Interviewer: A phenylalanine, lying where two helices of the binder meet the target, stands out at this site. The target is a DUF2515 family protein from Peribacillus butanolivorans, and the design is an 84-residue minibinder.

Target sequence: MPEETALVKSVRTETAAMNRNNVTRTQAYLSYYRRNPEVHWSFLAHMVSRNGGYHMTDLKSSSMTHLFSKEDRQKFFFFLERANSSVFADSFPQLLLYEHSKRRKFPFRKFLQIFHISRFIAPIWESFLNEPHSPL

Starting binder: LSPFMQRKKDIDGGPEAEILGVFLKRVAATSKDPDQIRMARRLRVLRERLRRDEITEEELDEFIDLVNELVDAVIESGRREDNQ

Co-folded model of the target and the binder:
């Protein structure tokens, strides 16, 4: 359906726009939680933990400077950014699709299956969706 | 590529991935915090499985979570020392 294709494109575009760094990712999760409080912070953290902001100054603690030169800390910062970006790109589209499905009669469970959900994430969604508070 | 295989490639690619090994070895050797030592040792196991392409999807999720948890713990320990 053209409407479903437009939705998937919109979800991917919004995800990419919010996936710039750990600060924008954390703000996206916080804003999402405020709009969807039934999706508990512990559920969000379980899906995508550790998306707090890392700046190069966070790696200047005495413990970290004893472990690394400045160049090595910069390499480590970029490693962390890639790891966190990858997790967000996997998880956040699922959250947006759920939010859209609440507002519209959209077959979320069907799309969750088609959207290539990881084996780790799928049972978490199934548990959440079977709870009495779920609007779906 | 599947999303799982893309995540593996993104994390294991390039010279930045080797610096994690150095970090984990030094934390395991120098930390006085048993939780940091435990996390570093588990991460060294998971990193080896990732390098051998033997890591499961659940193990990759654990790996990413523990990297961030250990990094946070090390940074916080250094902040406390700097402020004393």
């Amino acid at each position: 359906m053209p409407e479903e294709t437009a939705l998937v494109k919109s979800v991917r575009t919004e995800t990419a726009a919010m996936n710039r760094n750990n600060v924008t990712r954390t703000q996206a999760y916080l804003s999402y939680y405020r709009r969807n409080p039934e999706v508990h912070w512990s559920f969000l953290a379980h899906m995508v933990s550790r998306n707090g902001g890392y700046h190069m100054t966070d790696l200047k603690s005495s413990s970290m400077t004893h472990l690394f030169s400045k160049e090595d800390r910069q390499k480590f910062f970029f490693f962390l950014e890639r790891a966190n970006s990858s997790v967000f790109a996997d998880s956040f589209p699922q959250l947006l699709l759920y939010e859209h499905s609440k507002r519209r009669k959209f077959p979320f469970r069907k799309f969750l299956q088609i959207f290539h959900i990881s084996r780790f994430i799928a049972p978490i969604w199934e548990s959440f969706l079977n709870e009495p508070h779920s609007p779906l | 590529l599947s999303p799982f295989m893309q995540r593996k490639k993104d994390i294991d690619g390039g010279p930045e991935a080797e610096i994690l090994g150095v970090f984990l070895k030094r934390v395991a050797a120098t930390s006085k915090d048993p939780d940091q030592i435990r996390m570093a040792r588990r991460l060294r196991v998971l990193r080896e499985r990732l390098r051998r392409d033997e890591i499961t999807e659940e193990e990759l999720d654990e790996f990413i979570d523990l990297v961030n948890e250990l990094v946070d713990a090390v940074i916080e320990s250094g902040r406390r020392e700097d402020n004393q």

How do they fit together?

Designer: That residue is the target's Phe76, part of a hydrophobic patch with Met64, Leu67, Phe68 and Phe79. Binder helices 2 and 4 cover the patch, while helix 1 lies near the target's Arg82 and Asp90. The complexes are all models, so every binding outcome is a prediction rather than a measurement. Each variant carries substitutions in the binder and is compared with the incumbent, the best design so far.

Interviewer: What does F23L do?

Designer: Predicted affinity falls. In helix 2, Phe23 rests against the target's Met64, Leu67, Phe68 and Phe76, and with leucine the model finds no reliable binding position. The smaller side chain probably cannot replace the ring's broad, flat surface.

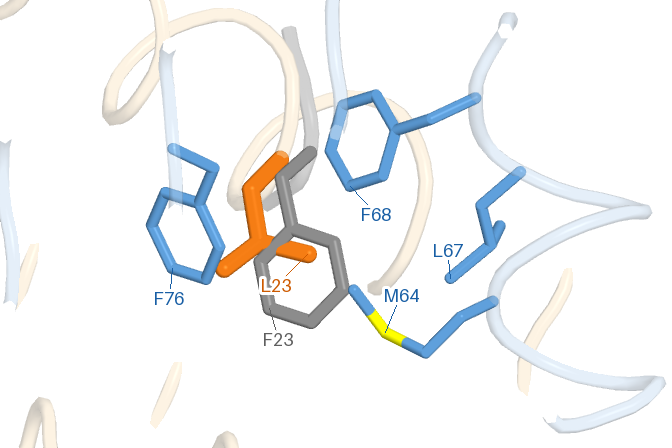
F23L beside target Met64, Leu67, Phe68 and Phe76, with the old side chain gray, the new one orange and target residues blue. Throughout, dashed lines are the polar contacts of just the one model drawn; the text follows the consensus of the predictions, so the two can differ.

Interviewer: And G13Q+I19L+D82L?

Designer: It falls here too. Gly13, in a loop, has no lasting contact, but Ile19 touches target Phe68, Asp72, Lys75 and Phe76, and the binder's Asp82 hydrogen-bonds to target Ser62. Leucine cannot make those bonds. Still, the variant's placement is uncertain, and no single substitution can be blamed.

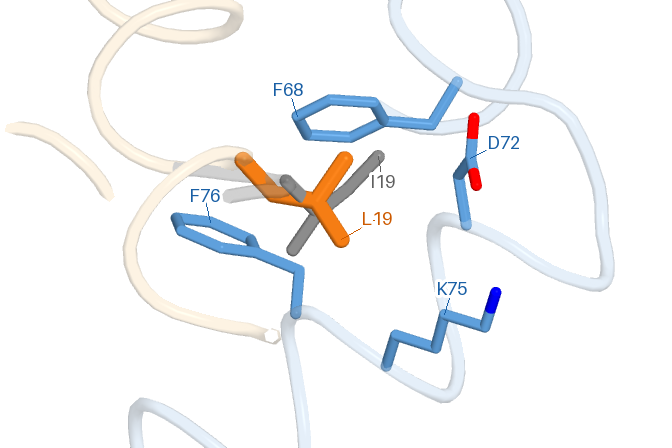
I19L with target Phe68, Asp72, Lys75 and Phe76.

Interviewer: What about I19Y+F23Q+I75Y?

Designer: Predicted affinity falls sharply, and no dependable complex emerges. Besides changing positions 19 and 23, this replaces Ile75 in helix 4, which packs against target Tyr54, Asp58 and Met64. Adding bulk and polarity across the hydrophobic contact is plausibly too disruptive.

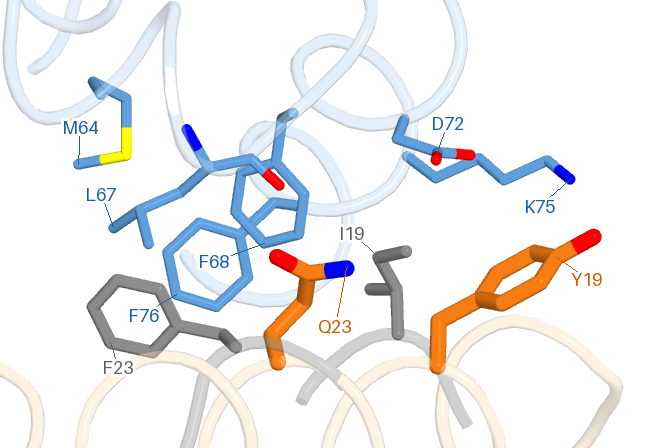
I19Y and F23Q overlaid on the earlier pose, with target Met64, Leu67, Phe68 and Phe76.

Interviewer: How does I19P fare?

Designer: There is a steep fall in predicted affinity, with no convincing pose. Proline lacks the amide hydrogen a helix needs, so it likely distorts helix 2 as well as giving up isoleucine's packing.

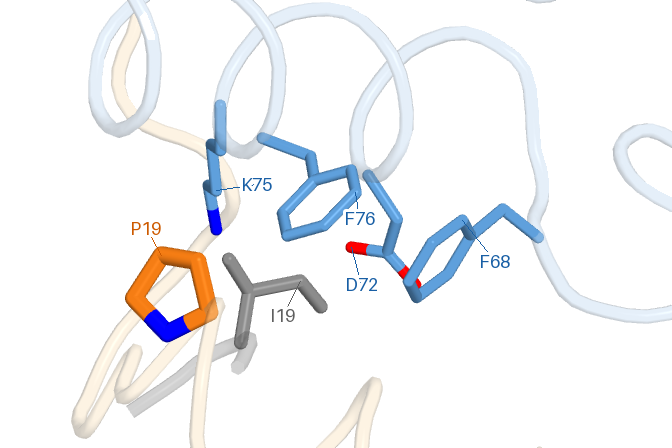
I19P overlaid on the earlier pose, with target Phe68, Asp72, Lys75 and Phe76.

Interviewer: And R26L?

Designer: Predicted affinity falls a long way. Arg26 of helix 2 lies against target Leu67 and hydrogen-bonds to its backbone. Leucine's side chain has no donor, and the binder no longer docks reliably, suggesting that this bond secures the edge of the patch.

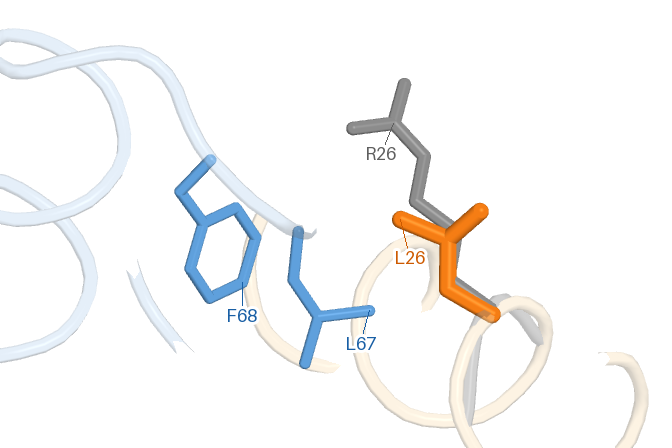
R26L overlaid on the earlier pose, near target Leu67 and Phe68.

Interviewer: What happens with R7K?

Designer: Predicted affinity rises, making this the incumbent. In helix 1, Arg7 leans on target Ser86 and Asp90, whereas lysine forms a salt bridge with Asp90. The binder's Glu57 also gains a hydrogen bond to target His116. These gains may outweigh a new repulsion between binder Asp61 and target Asp90.

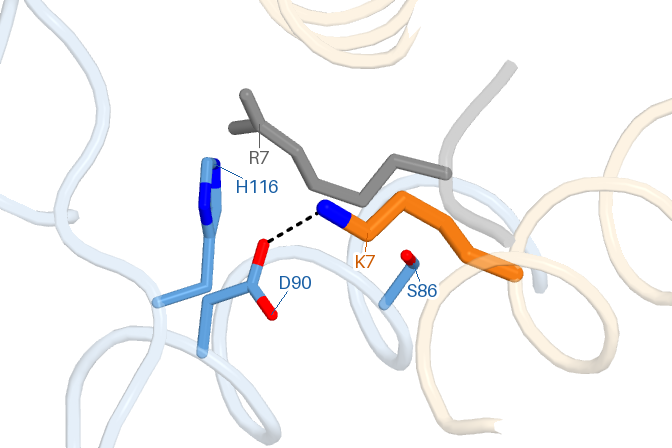
R7K with target Ser86, Asp90 and His116.

Interviewer: How about A17V+D61E+R79F?

Designer: The combination makes predicted affinity fall. Val17 packs against target Phe79, which alanine only grazes. Glu61 keeps aspartate's contacts with target His116 and Ser118 but loses Phe120. Replacing the binder's Arg79 removes a salt bridge to target Asp58, and the new ring finds no partner. The losses may dominate, though their shares are unknown.

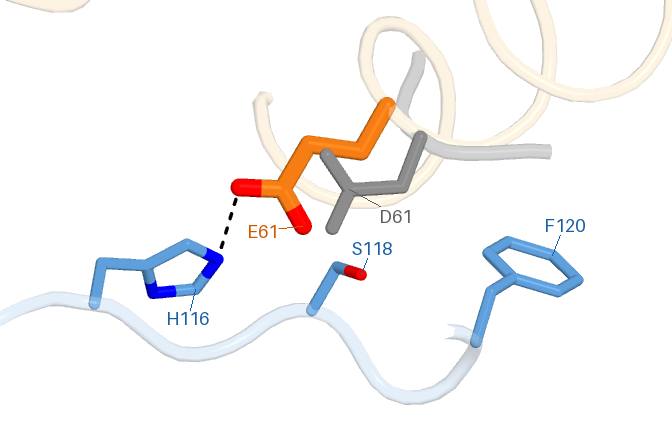
D61E with target His116, Ser118 and Phe120.

Interviewer: And D10E+I19M+E62K?

Designer: Predicted affinity stays about level, so the incumbent stands. Glu10 adds a salt bridge to target Arg82. Met19 keeps isoleucine's contacts except target Phe68, while Lys62 gives up glutamate's salt bridge to target Arg119 and its packing on Phe120. Gains and losses may cancel, and position 19 evidently accepts a flexible hydrophobic chain in this setting.

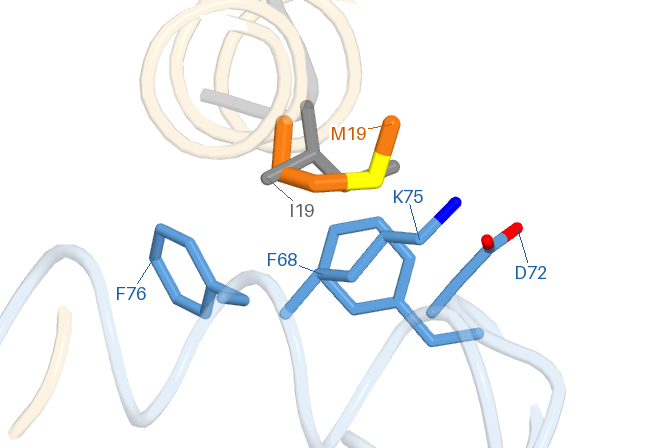
I19M with target Phe68, Asp72, Lys75 and Phe76, the old binder overlaid on the new pose.

Interviewer: What comes of G13A+D61R+R80N?

Designer: A rise in predicted affinity, and all three are carried forward. Arg61 in helix 4 turns the repulsion with target Asp90 into a salt bridge and packs on Phe120 and Ile121. Ala13 gains a backbone hydrogen bond to target Arg82, while position 80 has no persistent contact either way. The binder's Phe4 settles onto target Ser86, Val87 and Asp90, although Lys7 loses its bridge. Charge reversal is an appealing explanation, but no variant isolates it.

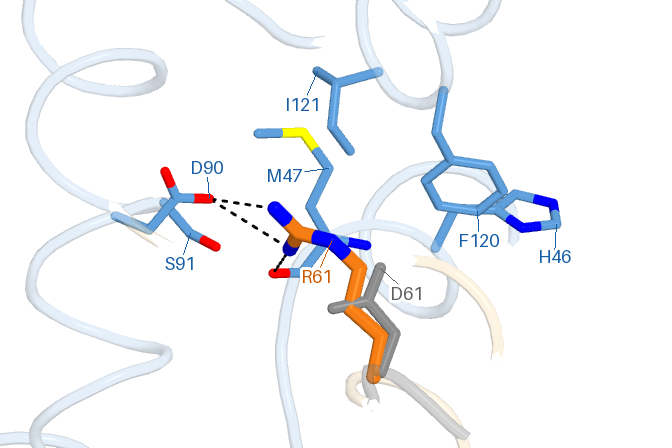
D61R with target Met47, Asp90, Phe120 and Ile121, the old binder overlaid on the new pose.

Interviewer: What about I19R+F23V+D72W?

Designer: Predicted affinity falls heavily, leaving no trustworthy pose. The variant brings charge to the hydrophobic patch and removes the ring at 23. It also replaces the binder's Asp72, which forms a salt bridge with target Arg50 and a hydrogen bond with Tyr54. Any of these could be costly.

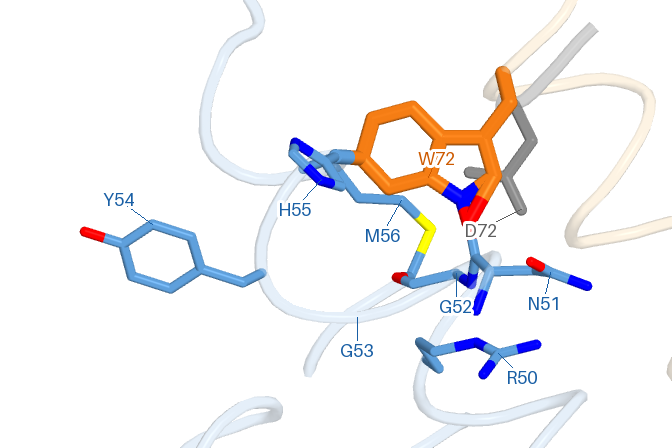
D72W beside the target segment from Arg50 to Met56, including Tyr54.

Interviewer: And E16G?

Designer: That makes predicted affinity fall. Glu16 in helix 2 lies along target Lys75 and Phe79 and pairs its charge with Arg82. Glycine only brushes the surface, so both the packing and the salt bridge probably matter.

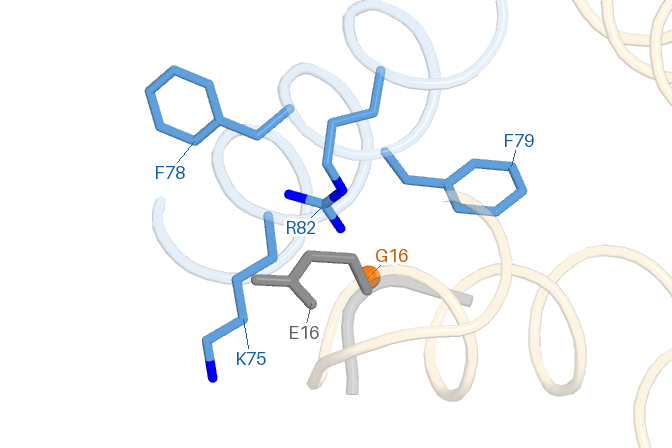
E16G with target Lys75, Phe78, Phe79 and Arg82.

Interviewer: What does I64S do?

Designer: The fall in predicted affinity is large. Ile64 in helix 4 covers target Ala83 and Val87, while small, polar serine makes no sustained contact. The binder's Phe4 also slips off target Ser86 and Val87, suggesting that Ile64 supports neighbouring packing.

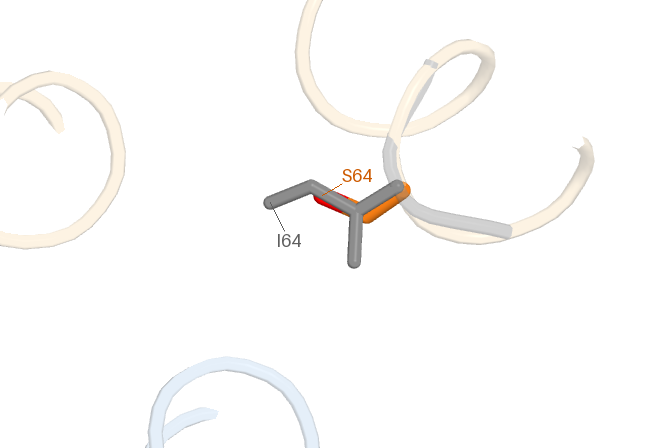
I64S, with the old binder overlaid on the new pose and no target residue near enough to draw.

Interviewer: And F63N?

Designer: Again predicted affinity falls steeply. The binder's Phe63 packs against target Phe79, and asparagine loses that contact. Binder residues Phe4, Ile11 and Arg61 shed contacts too, so the ring may help hold helices 1 and 4 in position.

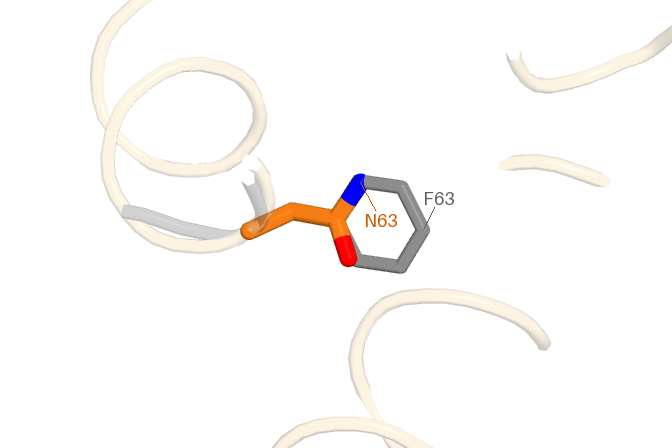
F63N, with the old binder overlaid on the new pose and no target residue within drawing range.

Interviewer: How does I75F turn out?

Designer: Predicted affinity falls markedly, and the binding position becomes uncertain. Phenylalanine is hydrophobic too, but the space by target Tyr54, Asp58 and Met64 seems to suit isoleucine's compact, branched shape better than a ring.

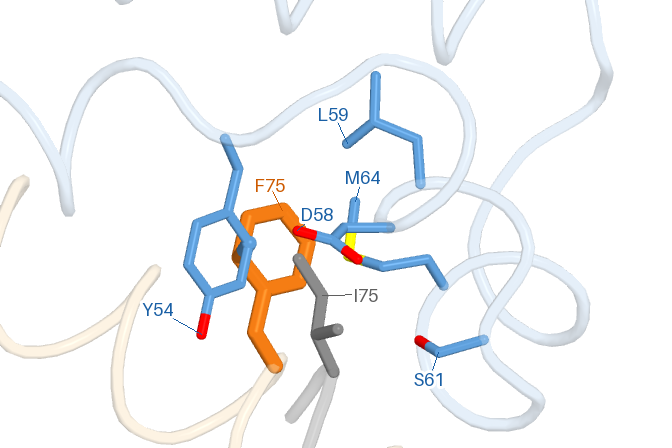
I75F with target Tyr54, Asp58 and Met64.

Interviewer: What about F23Y?

Designer: It brings a severe fall in predicted affinity, and the model cannot place the binder with confidence. The only addition is a hydroxyl, which may be crowded or lack a partner among target Met64, Leu67, Phe68 and Phe76. Together with F23L, this suggests the site selects for both shape and nonpolar character.

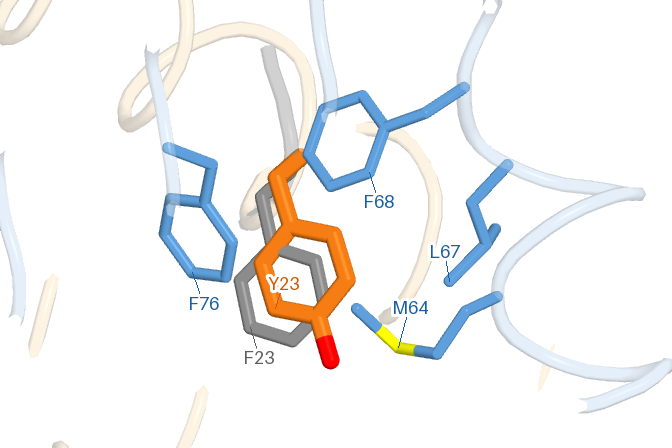
F23Y overlaid on the earlier pose, with target Met64, Leu67, Phe68 and Phe76.

Interviewer: And A17G?

Designer: Predicted affinity rises, and the variant becomes the incumbent. Ala17 in helix 2 now packs on target Phe79, whereas glycine merely skims Phe79 and Arg82. Binder Ile11 gains a backbone hydrogen bond to Arg82, and Glu16 reaches target Phe78, though Arg26 loses its packing on target Leu67. Removing the methyl perhaps lets the neighbours settle closer.

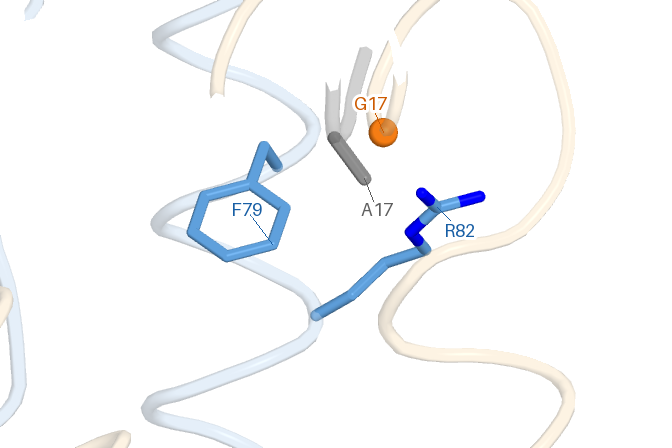
A17G with target Phe79 and Arg82.

Interviewer: What happens with F23Y+I64F+I75K?

Designer: Predicted affinity falls drastically, with no credible docking. F23Y already does badly alone. Here it comes with a bulky ring where Ile64 meets target Ala83 and Val87, and a charge where Ile75 meets target Met64. Their separate effects cannot be read.

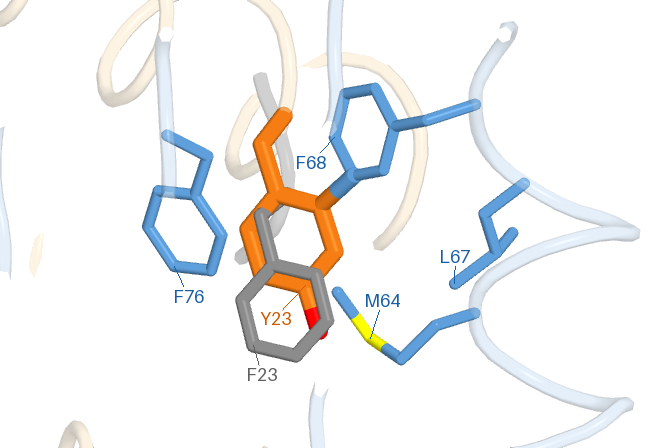
F23Y with target Met64, Leu67, Phe68 and Phe76.

Interviewer: How about V74L?

Designer: Predicted affinity is essentially unchanged, and valine stays. Both residues touch target Met64 from helix 4 and make a backbone hydrogen bond to target Ser63. Leucine also packs on Ser63 and Leu67, while binder Glu57 loses its bond to target Ser118. The extra contact brings no clear benefit.

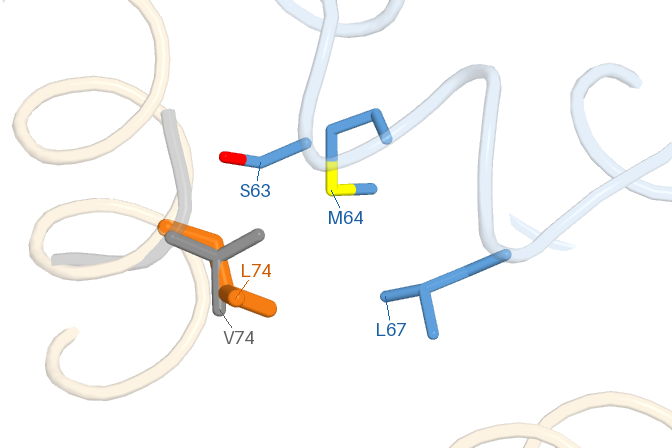
V74L with target Ser63, Met64 and Leu67.

Interviewer: And I11A?

Designer: Predicted affinity falls substantially, and no firm pose is found. Ile11 in helix 1 packs on target Phe79 and Ser86, and its backbone bonds to Arg82. Alanine keeps that backbone, so the missing hydrophobic bulk is the likely cause.

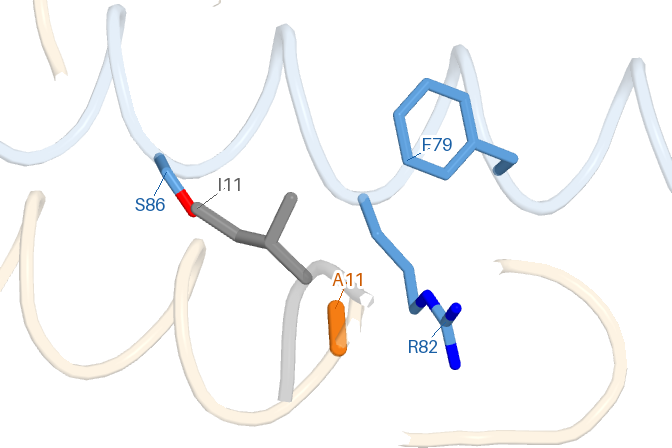
I11A overlaid on the earlier pose, with target Phe79, Arg82 and Ser86.

Interviewer: Which design comes out best overall?

Designer: The one carrying R7K+G13A+A17G+D61R+R80N. Its predicted affinity is far above the start's, and its interface is modelled with confidence.

Final binder: LSPFMQKKKDIDAGPEGEILGVFLKRVAATSKDPDQIRMARRLRVLRERLRRDEITEEELREFIDLVNELVDAVIESGRNEDNQ

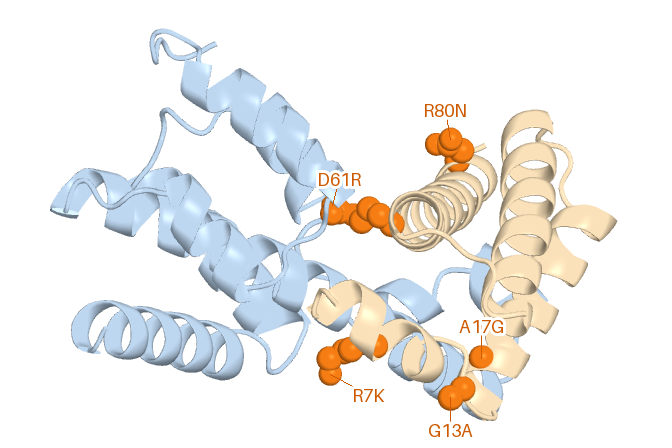
The final complex, with the target pale blue, the binder pale orange and side chains that differ from the start as orange spheres.

Interviewer: So what does this target want from a binder?

Designer: The predictions favor closely fitted hydrophobic side chains. On the binder, that means Phe23 and Ile19 over the patch around target Phe76, Ile11 and Phe63 against target Phe79, Ile64 over target Val87, and Ile75 beside target Met64.

Around those, they favor Arg26 bonding to the backbone of target Leu67, Glu16 pairing with target Arg82, and room at binder position 17, where glycine does best. The binder's Asp72 also pairs with target Arg50, though it is never changed alone. Lys7 and Arg61 arrive with improvements, but neither keeps its salt bridge to target Asp90 in the final model, where Arg61 meets Phe120 and the backbone of Met47 instead.

The changes to avoid are shrinking the hydrophobic anchors or making them polar, putting proline at 19, and adding a hydroxyl at 23 or a ring at 75.